An arginine on a strand of the target, an endonuclease domain-containing protein, reached into a group of polar side chains on the nanobody designed to bind it. Every structure and outcome here was computed, and no affinity was measured.

The target sequence was: MASNEFGAATARESTHNRARRLRRGMTHPERLLWSVLRNRGLGGLKFRRQCPIGSYVVDFYCHERRLVVEVDGESHEGQEKKDARRQEFLQEFGYQVFRVTNDEVLSNLEGVALGIAKAAGVMV

The starting nanobody was: QVQLVESGGGLVQAGGSLRLSCAASGFTFSSNPMHWYRQAPGKEREWVAAINPSGSRTHYADSVKGRFTISRDNAKNTVYLQMNSLKPEDTAVYYCNVSIYIGGYYSDSYWGQGTQVTVSS

Computed backbone of the complex, before any changes:
Amino acid sequence: MASNEFGAATARESTHNRARRLRRGMTHPERLLWSVLRNRGLGGLKFRRQCPIGSYVVDFYCHERRLVVEVDGESHEGQEKKDARRQEFLQEFGYQVFRVTNDEVLSNLEGVALGIAKAAGVMV
Amino acid sequence: QVQLVESGGGLVQAGGSLRLSCAASGFTFSSNPMHWYRQAPGKEREWVAAINPSGSRTHYADSVKGRFTISRDNAKNTVYLQMNSLKPEDTAVYYCNVSIYIGGYYSDSYWGQGTQVTVSS
């Protein structure tokens, strides 16, 4: 991803920011979904992974449709407030958010891909 | 009929400044966030900046943060991009953009014709 390739420009990143970035590396479900999205694999659309939008890093983003795709992991106590602020920010600037769970990706990747295509308004 | 018309592009030397304008019509401008994108020859269209409906909040691509400022005048249905400290890498056609929510996950996306910015070294 272009923003991650700018990692050299962030080589002096604080230990906190580096640790957060490492913890935000793709999980297995995210890698599986990326295998479908990469290289214009879904409807010819360009998706980017780990894309910075404002102060947030979203899992996948298609600028052509202003569509964010998030693979939700397990929630921790107190995460609801941060999730609400993230959602409010994305909606306020006109970003569409399509959410799937880890389990949906692992058990029904084809269905997830179809759902994303429908959300993006493309034929598959 | 949604219409977006960009203006203010031109040729400028590195280190210079330009101010782009986008006149909007055919939708409720004050209710919609506005975005700027750019596209250099042979490259993908790249997001540059966004502003919320009231104009109170903005965000920028890392490559332009600190140099570009997006603003809007809701009385004039116009969004602006003030570009300072211009670099040759900023050379592109600049587009303003609105996505208008139409239901579910769907929005209709509208683009202007663009305005050329050329930054000479």

Numbering runs sequentially along each chain, without an antibody scheme. The arginine was the target's R66, and a helix nearby presented E92 and F93. Each trial edited the nanobody and compared the result with the reference, the best design so far. Edited residues always belong to the binder, and their contact partners to the target.

Trial 1 paired R57K in CDR2 with Y105F in CDR3. R57 formed a salt bridge with E92, and Y105 lay against V97, F98 and A119. The edits yielded a binder predicted to grip less firmly. K57 kept the bridge, but F105 only grazed K118 and A119, so lost packing may have been responsible.

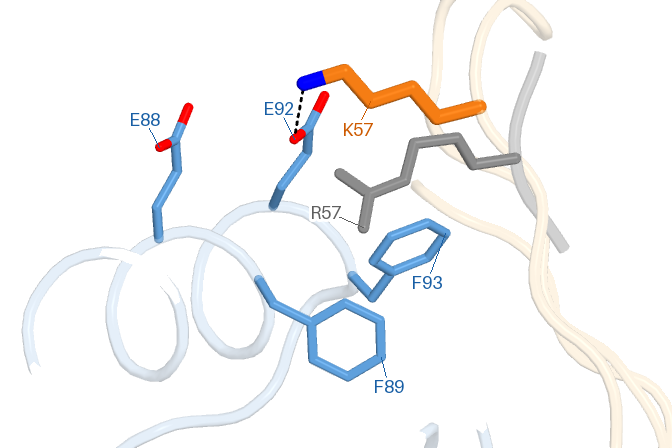
R57K near target E92 and F93, with the old side chain gray, the new one orange and target residues blue. Only one of the repeated predictions is pictured each time, with dashes for its possible hydrogen bonds; some don't hold up in repeat predictions, and the text doesn't count them.

Trial 2 combined A50W in CDR2, where alanine touched F93, with N97Y in CDR3, where asparagine hydrogen-bonded to R66. Predicted binding was greatly weakened. No reliable pose emerged, perhaps because one or both rings lacked room.

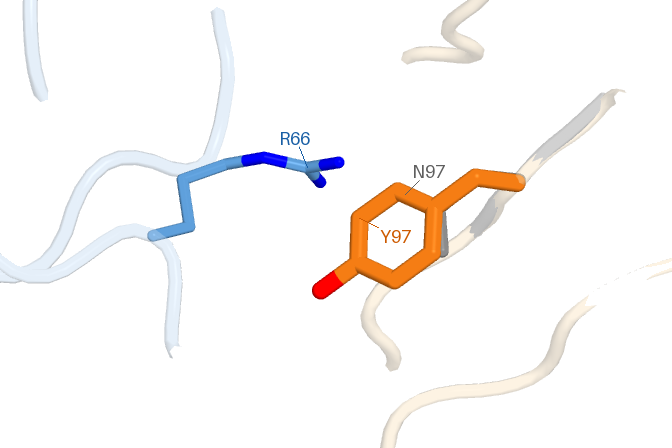
N97Y beside target R66, overlaid on the earlier pose.

Trial 3 made H59M in CDR2 and S99L and S107P in CDR3. H59 contacted G54, F89 and F93, S99 hydrogen-bonded to R66, and S107 brushed Q96. For predicted binding, the set was neutral. M59 met I53 and both phenylalanines, L99 leaned on R66 and P107 on Q96, so new packing may have offset the lost bond.

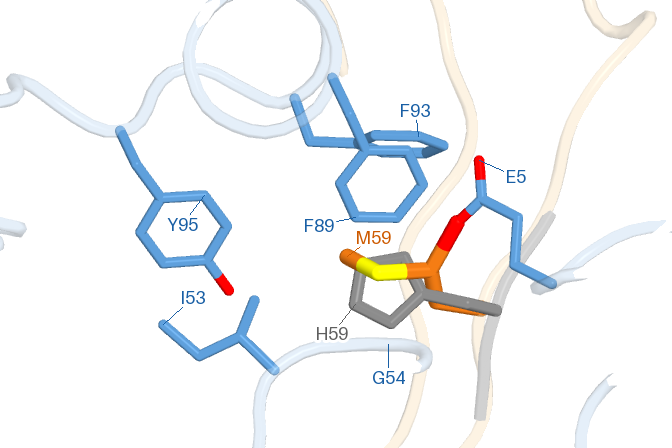
H59M near target I53, F89 and F93, with the old binder overlaid on the new pose.

Trial 4 joined S107P to S109H, also in CDR3. S107 skimmed Q96, while S109 had no lasting partner. The resulting binder was expected to hold about as firmly as the reference. The pose shifted and H109 bonded to the R65 backbone, a new contact that brought no evident gain.

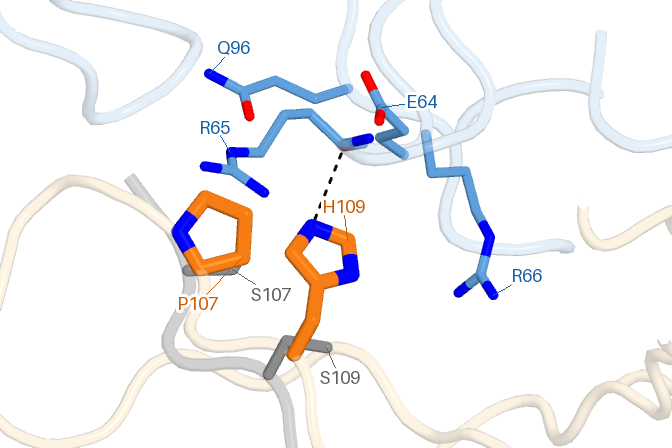
S109H and S107P with target E64, R65, R66 and Q96.

Trial 5 brought together H59M, beside G54, F89 and F93, and S109H, at the unengaged serine. Predicted binding improved, and this became the reference. In a shifted pose, M59 rested on both phenylalanines, while H109 bonded to the H63 backbone and touched E64 and R66. Flexible, nonpolar methionine plausibly suited the aromatic patch, and histidine reached farther than serine, though neither edit was tested alone.

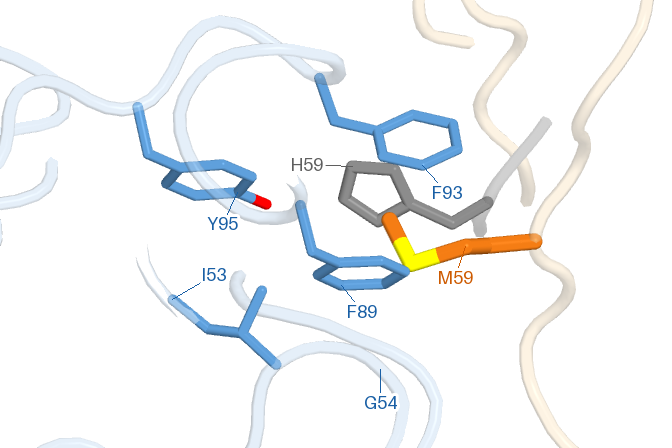
H59M with target G54, F89 and F93.

Trial 6 applied the reversals M59H and H109S, along with T58G in CDR2. M59 lay on the phenylalanines, H109 held the H63 loop, and T58 grazed F93. The combination was detrimental to modelled binding. H59 still reached the aromatic patch, but S109 lost hold of the loop, a likely cost.

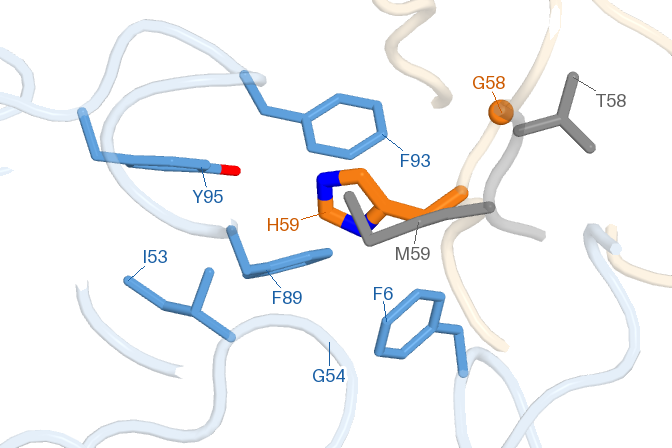
M59H and T58G near target F89, F93 and Y95.

Trial 7 tried S99L and S107P on this reference, where S99 hydrogen-bonded to R66 and S107 to the R65 backbone. The variant was predicted to grip less firmly. L99 kept only packing on R66, and P107 scarcely met R65 and Q96. Neither side chain can form hydrogen bonds, which probably mattered.

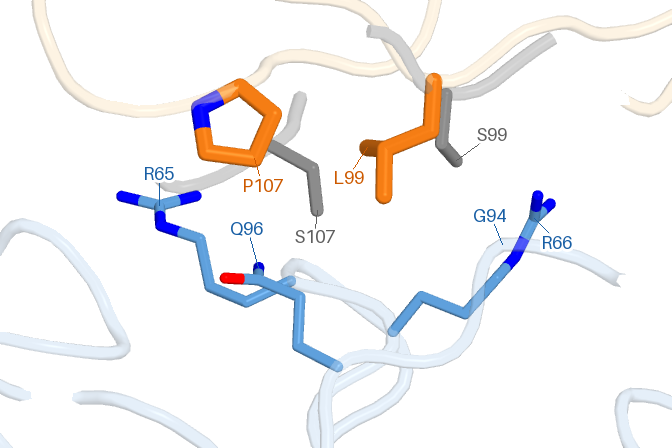
S99L and S107P with target R65, R66 and Q96.

Trial 8 introduced N52D in CDR2 and D108F in CDR3. N52 hydrogen-bonded to E92 and touched F93, while D108 lightly met E64 and R65. Computed binding was much weakened. F108 made little contact, and D52 put a negative charge beside E92, suggesting repulsion.

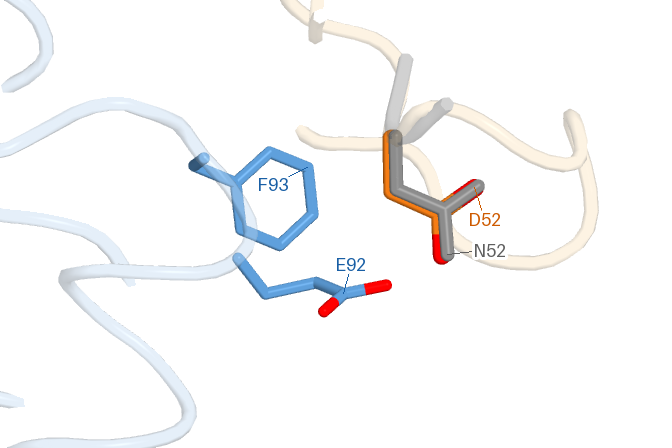
N52D beside target E92 and F93.

Trial 9 comprised P33A in CDR1 and Y101R and S107N in CDR3. P33 touched E92 and F93, Y101 lay on Q96, and S107 bonded to the R65 backbone. The edits were predicted to be beneficial, and all were carried forward. A33 retained F93, R101 grazed Q96, and N107 brushed R65, G94 and Q96. These lighter contacts did not explain the gain.

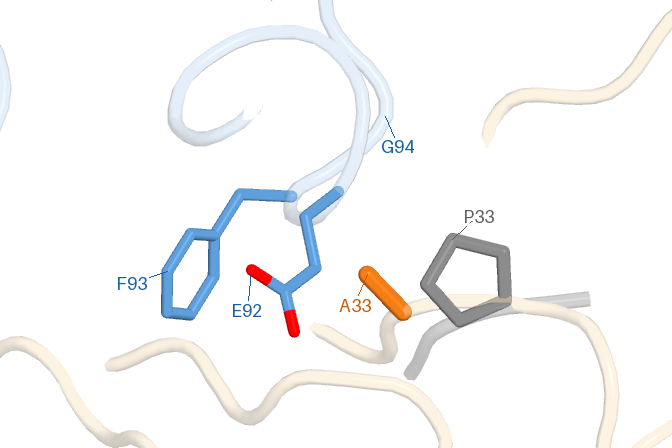
P33A with target E92, F93 and G94.

Trial 10 combined M59W, D108E and H109E. M59 nestled against I53, F89 and F93, D108 skimmed R65, and H109 held the H63 loop. This yielded a far looser predicted grip, with no dependable pose. Tryptophan may have crowded the patch, or the glutamates may have been repelled by E64.

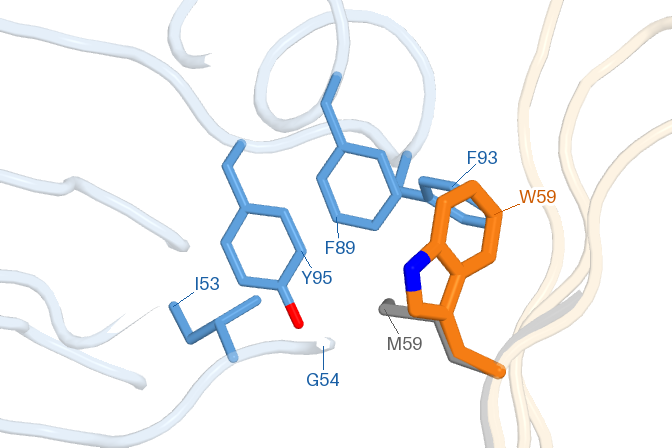
M59W near target I53, F89 and F93, overlaid on the earlier pose.

Trial 11 paired V98T, at a CDR3 position without a stable contact, with N107H, where asparagine brushed R65, G94 and Q96. Modelled binding was weakened. T98 grazed R66 and H107 settled on Q96. The binder's H35 lost a hydrogen bond to R66, a possible cause, although other bonds formed.

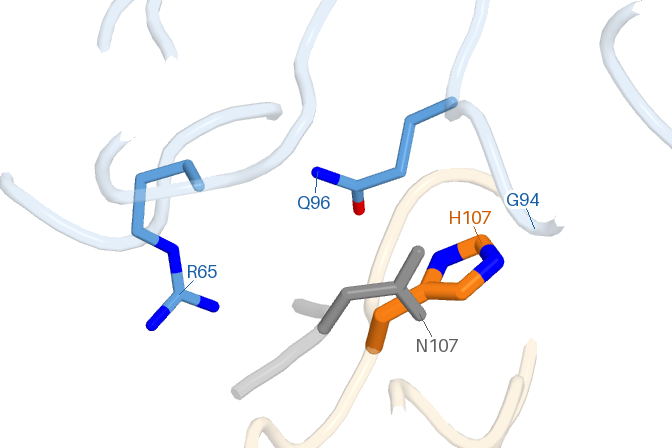
N107H with target R65, G94 and Q96.

Trial 12 made S99T and Y105S. S99 now merely rested against R66, and Y105 hardly reached A119. The pair was beneficial for predicted binding and entered the reference. T99 hydrogen-bonded to R66 and the G94 backbone, the S105 backbone bonded to Q96, and the binder's N107 gained bonds to the R65 and R66 backbones. Threonine's branched shape, the removal of a bulky ring, or both may have helped CDR3 settle.

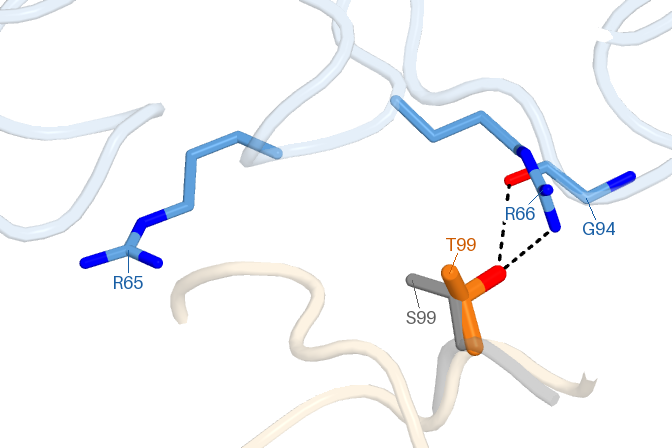
S99T with target R65, R66 and G94.

Trial 13 tested N107I and D108E. N107 bonded to the backbones of R65, R66 and G94, and D108 formed a salt bridge with R65. The variant was expected to hold much less firmly. I107 lay against Q96 and E108 found no regular partner. Isoleucine cannot replace an amide's bonds, and glutamate may have been too long for the bridge.

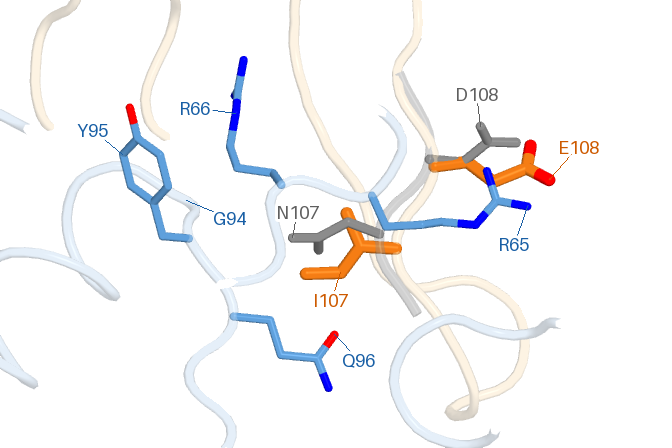
N107I and D108E near target R65, R66, G94 and Q96.

Trial 14 joined R57D to T99Q. R57 paired with E92 and touched F93, while T99 bonded to R66 and G94. Predicted binding fell sharply. D57 lost the salt bridge, and Q99 bonded to the R65 backbone, which the binder's N107 released. Both the charge reversal and the longer side chain could have contributed.

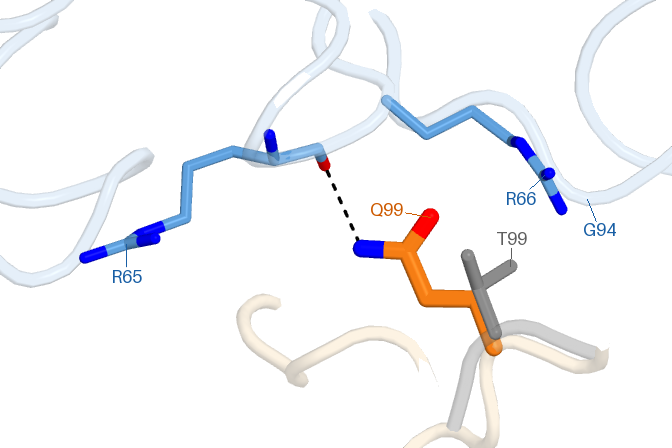
T99Q with target R65, R66 and G94.

Trial 15 combined M59R, where methionine touched A8, G54, F89 and F93, with N97Y, where asparagine bonded to R66. For computed binding, this was highly detrimental. As in the earlier N97Y trial, no credible pose formed, casting suspicion on tyrosine, though a charge in the nonpolar patch could also have hurt.

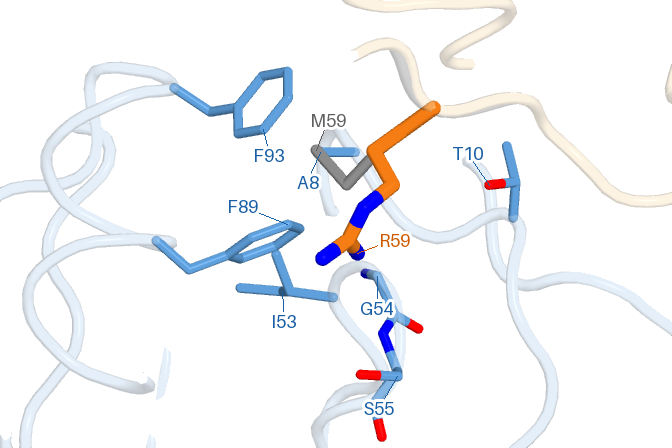
M59R near target A8, F89 and F93, overlaid on the earlier pose.

Trial 16 introduced N52S, M59Y and S105N. N52 bonded to E92, M59 occupied the aromatic patch, and the S105 backbone bonded to Q96. The predicted grip was far weaker. With no trustworthy pose, crowding by tyrosine and serine's shorter reach remained only guesses.

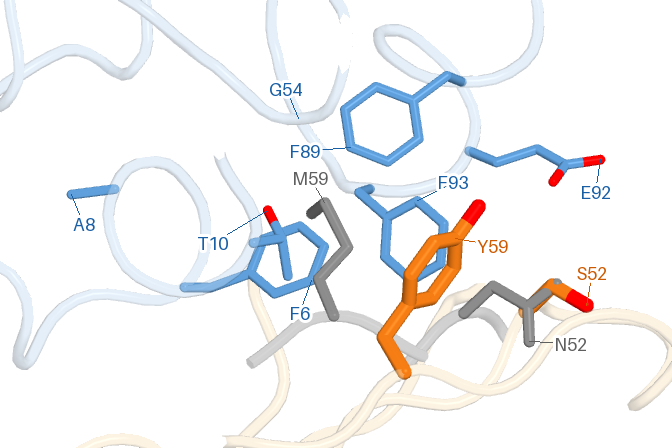
M59Y and N52S near target F89, E92 and F93, overlaid on the earlier pose.

Trial 17 made N107D and H109S. N107 bonded to the R65, R66 and G94 backbones, and H109 to that of H63. Modelled binding was greatly weakened. Both new residues made only glancing contacts, probably because aspartate lacks the amide's hydrogen donor and serine lacks histidine's reach.

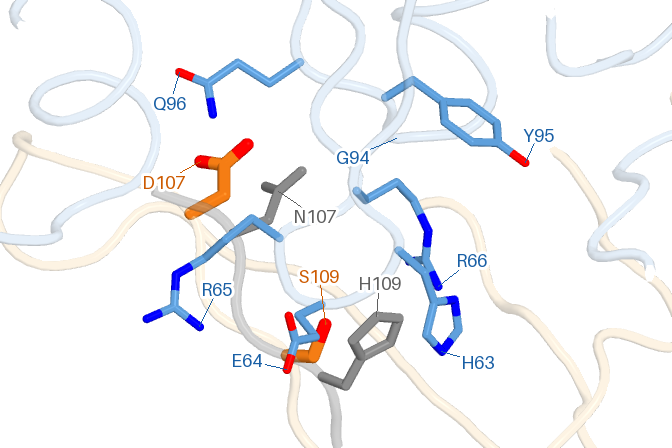
N107D and H109S with target H63, R65, R66 and G94.

Trial 18 paired R57Y with H109D, replacing the partners of E92 and the H63 backbone. The edits were predicted to be strongly detrimental. The pose moved, Y57 met F6 and F93, and D109 formed a salt bridge with R66. These gains apparently could not offset the lost contacts, including the bond from the binder's T99 to G94.

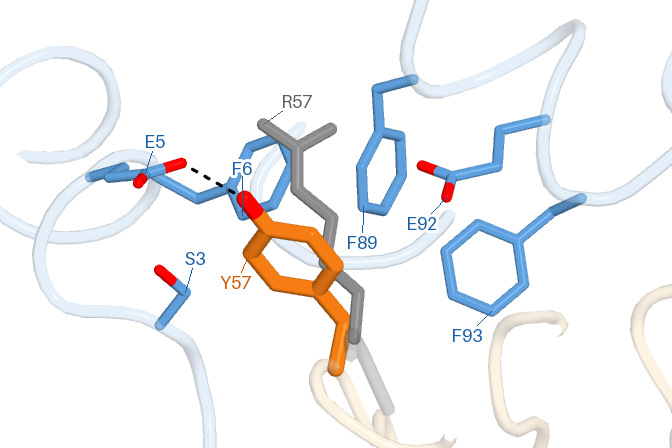
R57Y near target F6, E92 and F93.

The best design came from trial 12 and carried P33A, H59M, S99T, Y101R, Y105S, S107N and S109H. It had a confidently modelled interface and was predicted to bind far better than the start.

Its sequence was: QVQLVESGGGLVQAGGSLRLSCAASGFTFSSNAMHWYRQAPGKEREWVAAINPSGSRTMYADSVKGRFTISRDNAKNTVYLQMNSLKPEDTAVYYCNVTIRIGGSYNDHYWGQGTQVTVSS

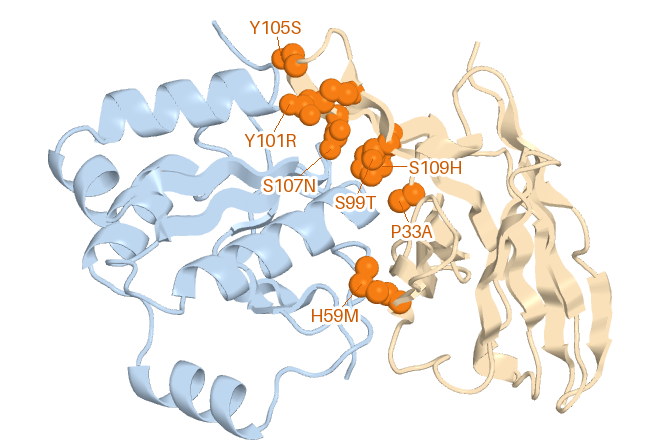
The final complex, with the target pale blue, the binder pale orange and side chains that differ from the start as orange spheres.

The predictions favored a binder that covered two neighboring surfaces, although the grouped edits leave each residue's share uncertain. At the target's F89 and F93, they favored flexible, nonpolar methionine at binder position 59, with small alanines at 33 and 50. The target's E92 was best met by the binder's neutral N52 and positive R57.

Around the target's H63 to R66 stretch and G94, the predictions favored well-placed hydrogen bonds. The binder's H35, Y37, N97 and T99 surrounded R66, its N107 and H109 held the target backbone, and its D108 paired with R65. They disfavored designs with large aromatics at binder positions 50, 59 or 97, arginine at 59, or acids at 52, 57, 107 or 109. Once positions 99 and 107 were hydrogen-bonded to the target, replacing them with nonpolar side chains was also disfavored.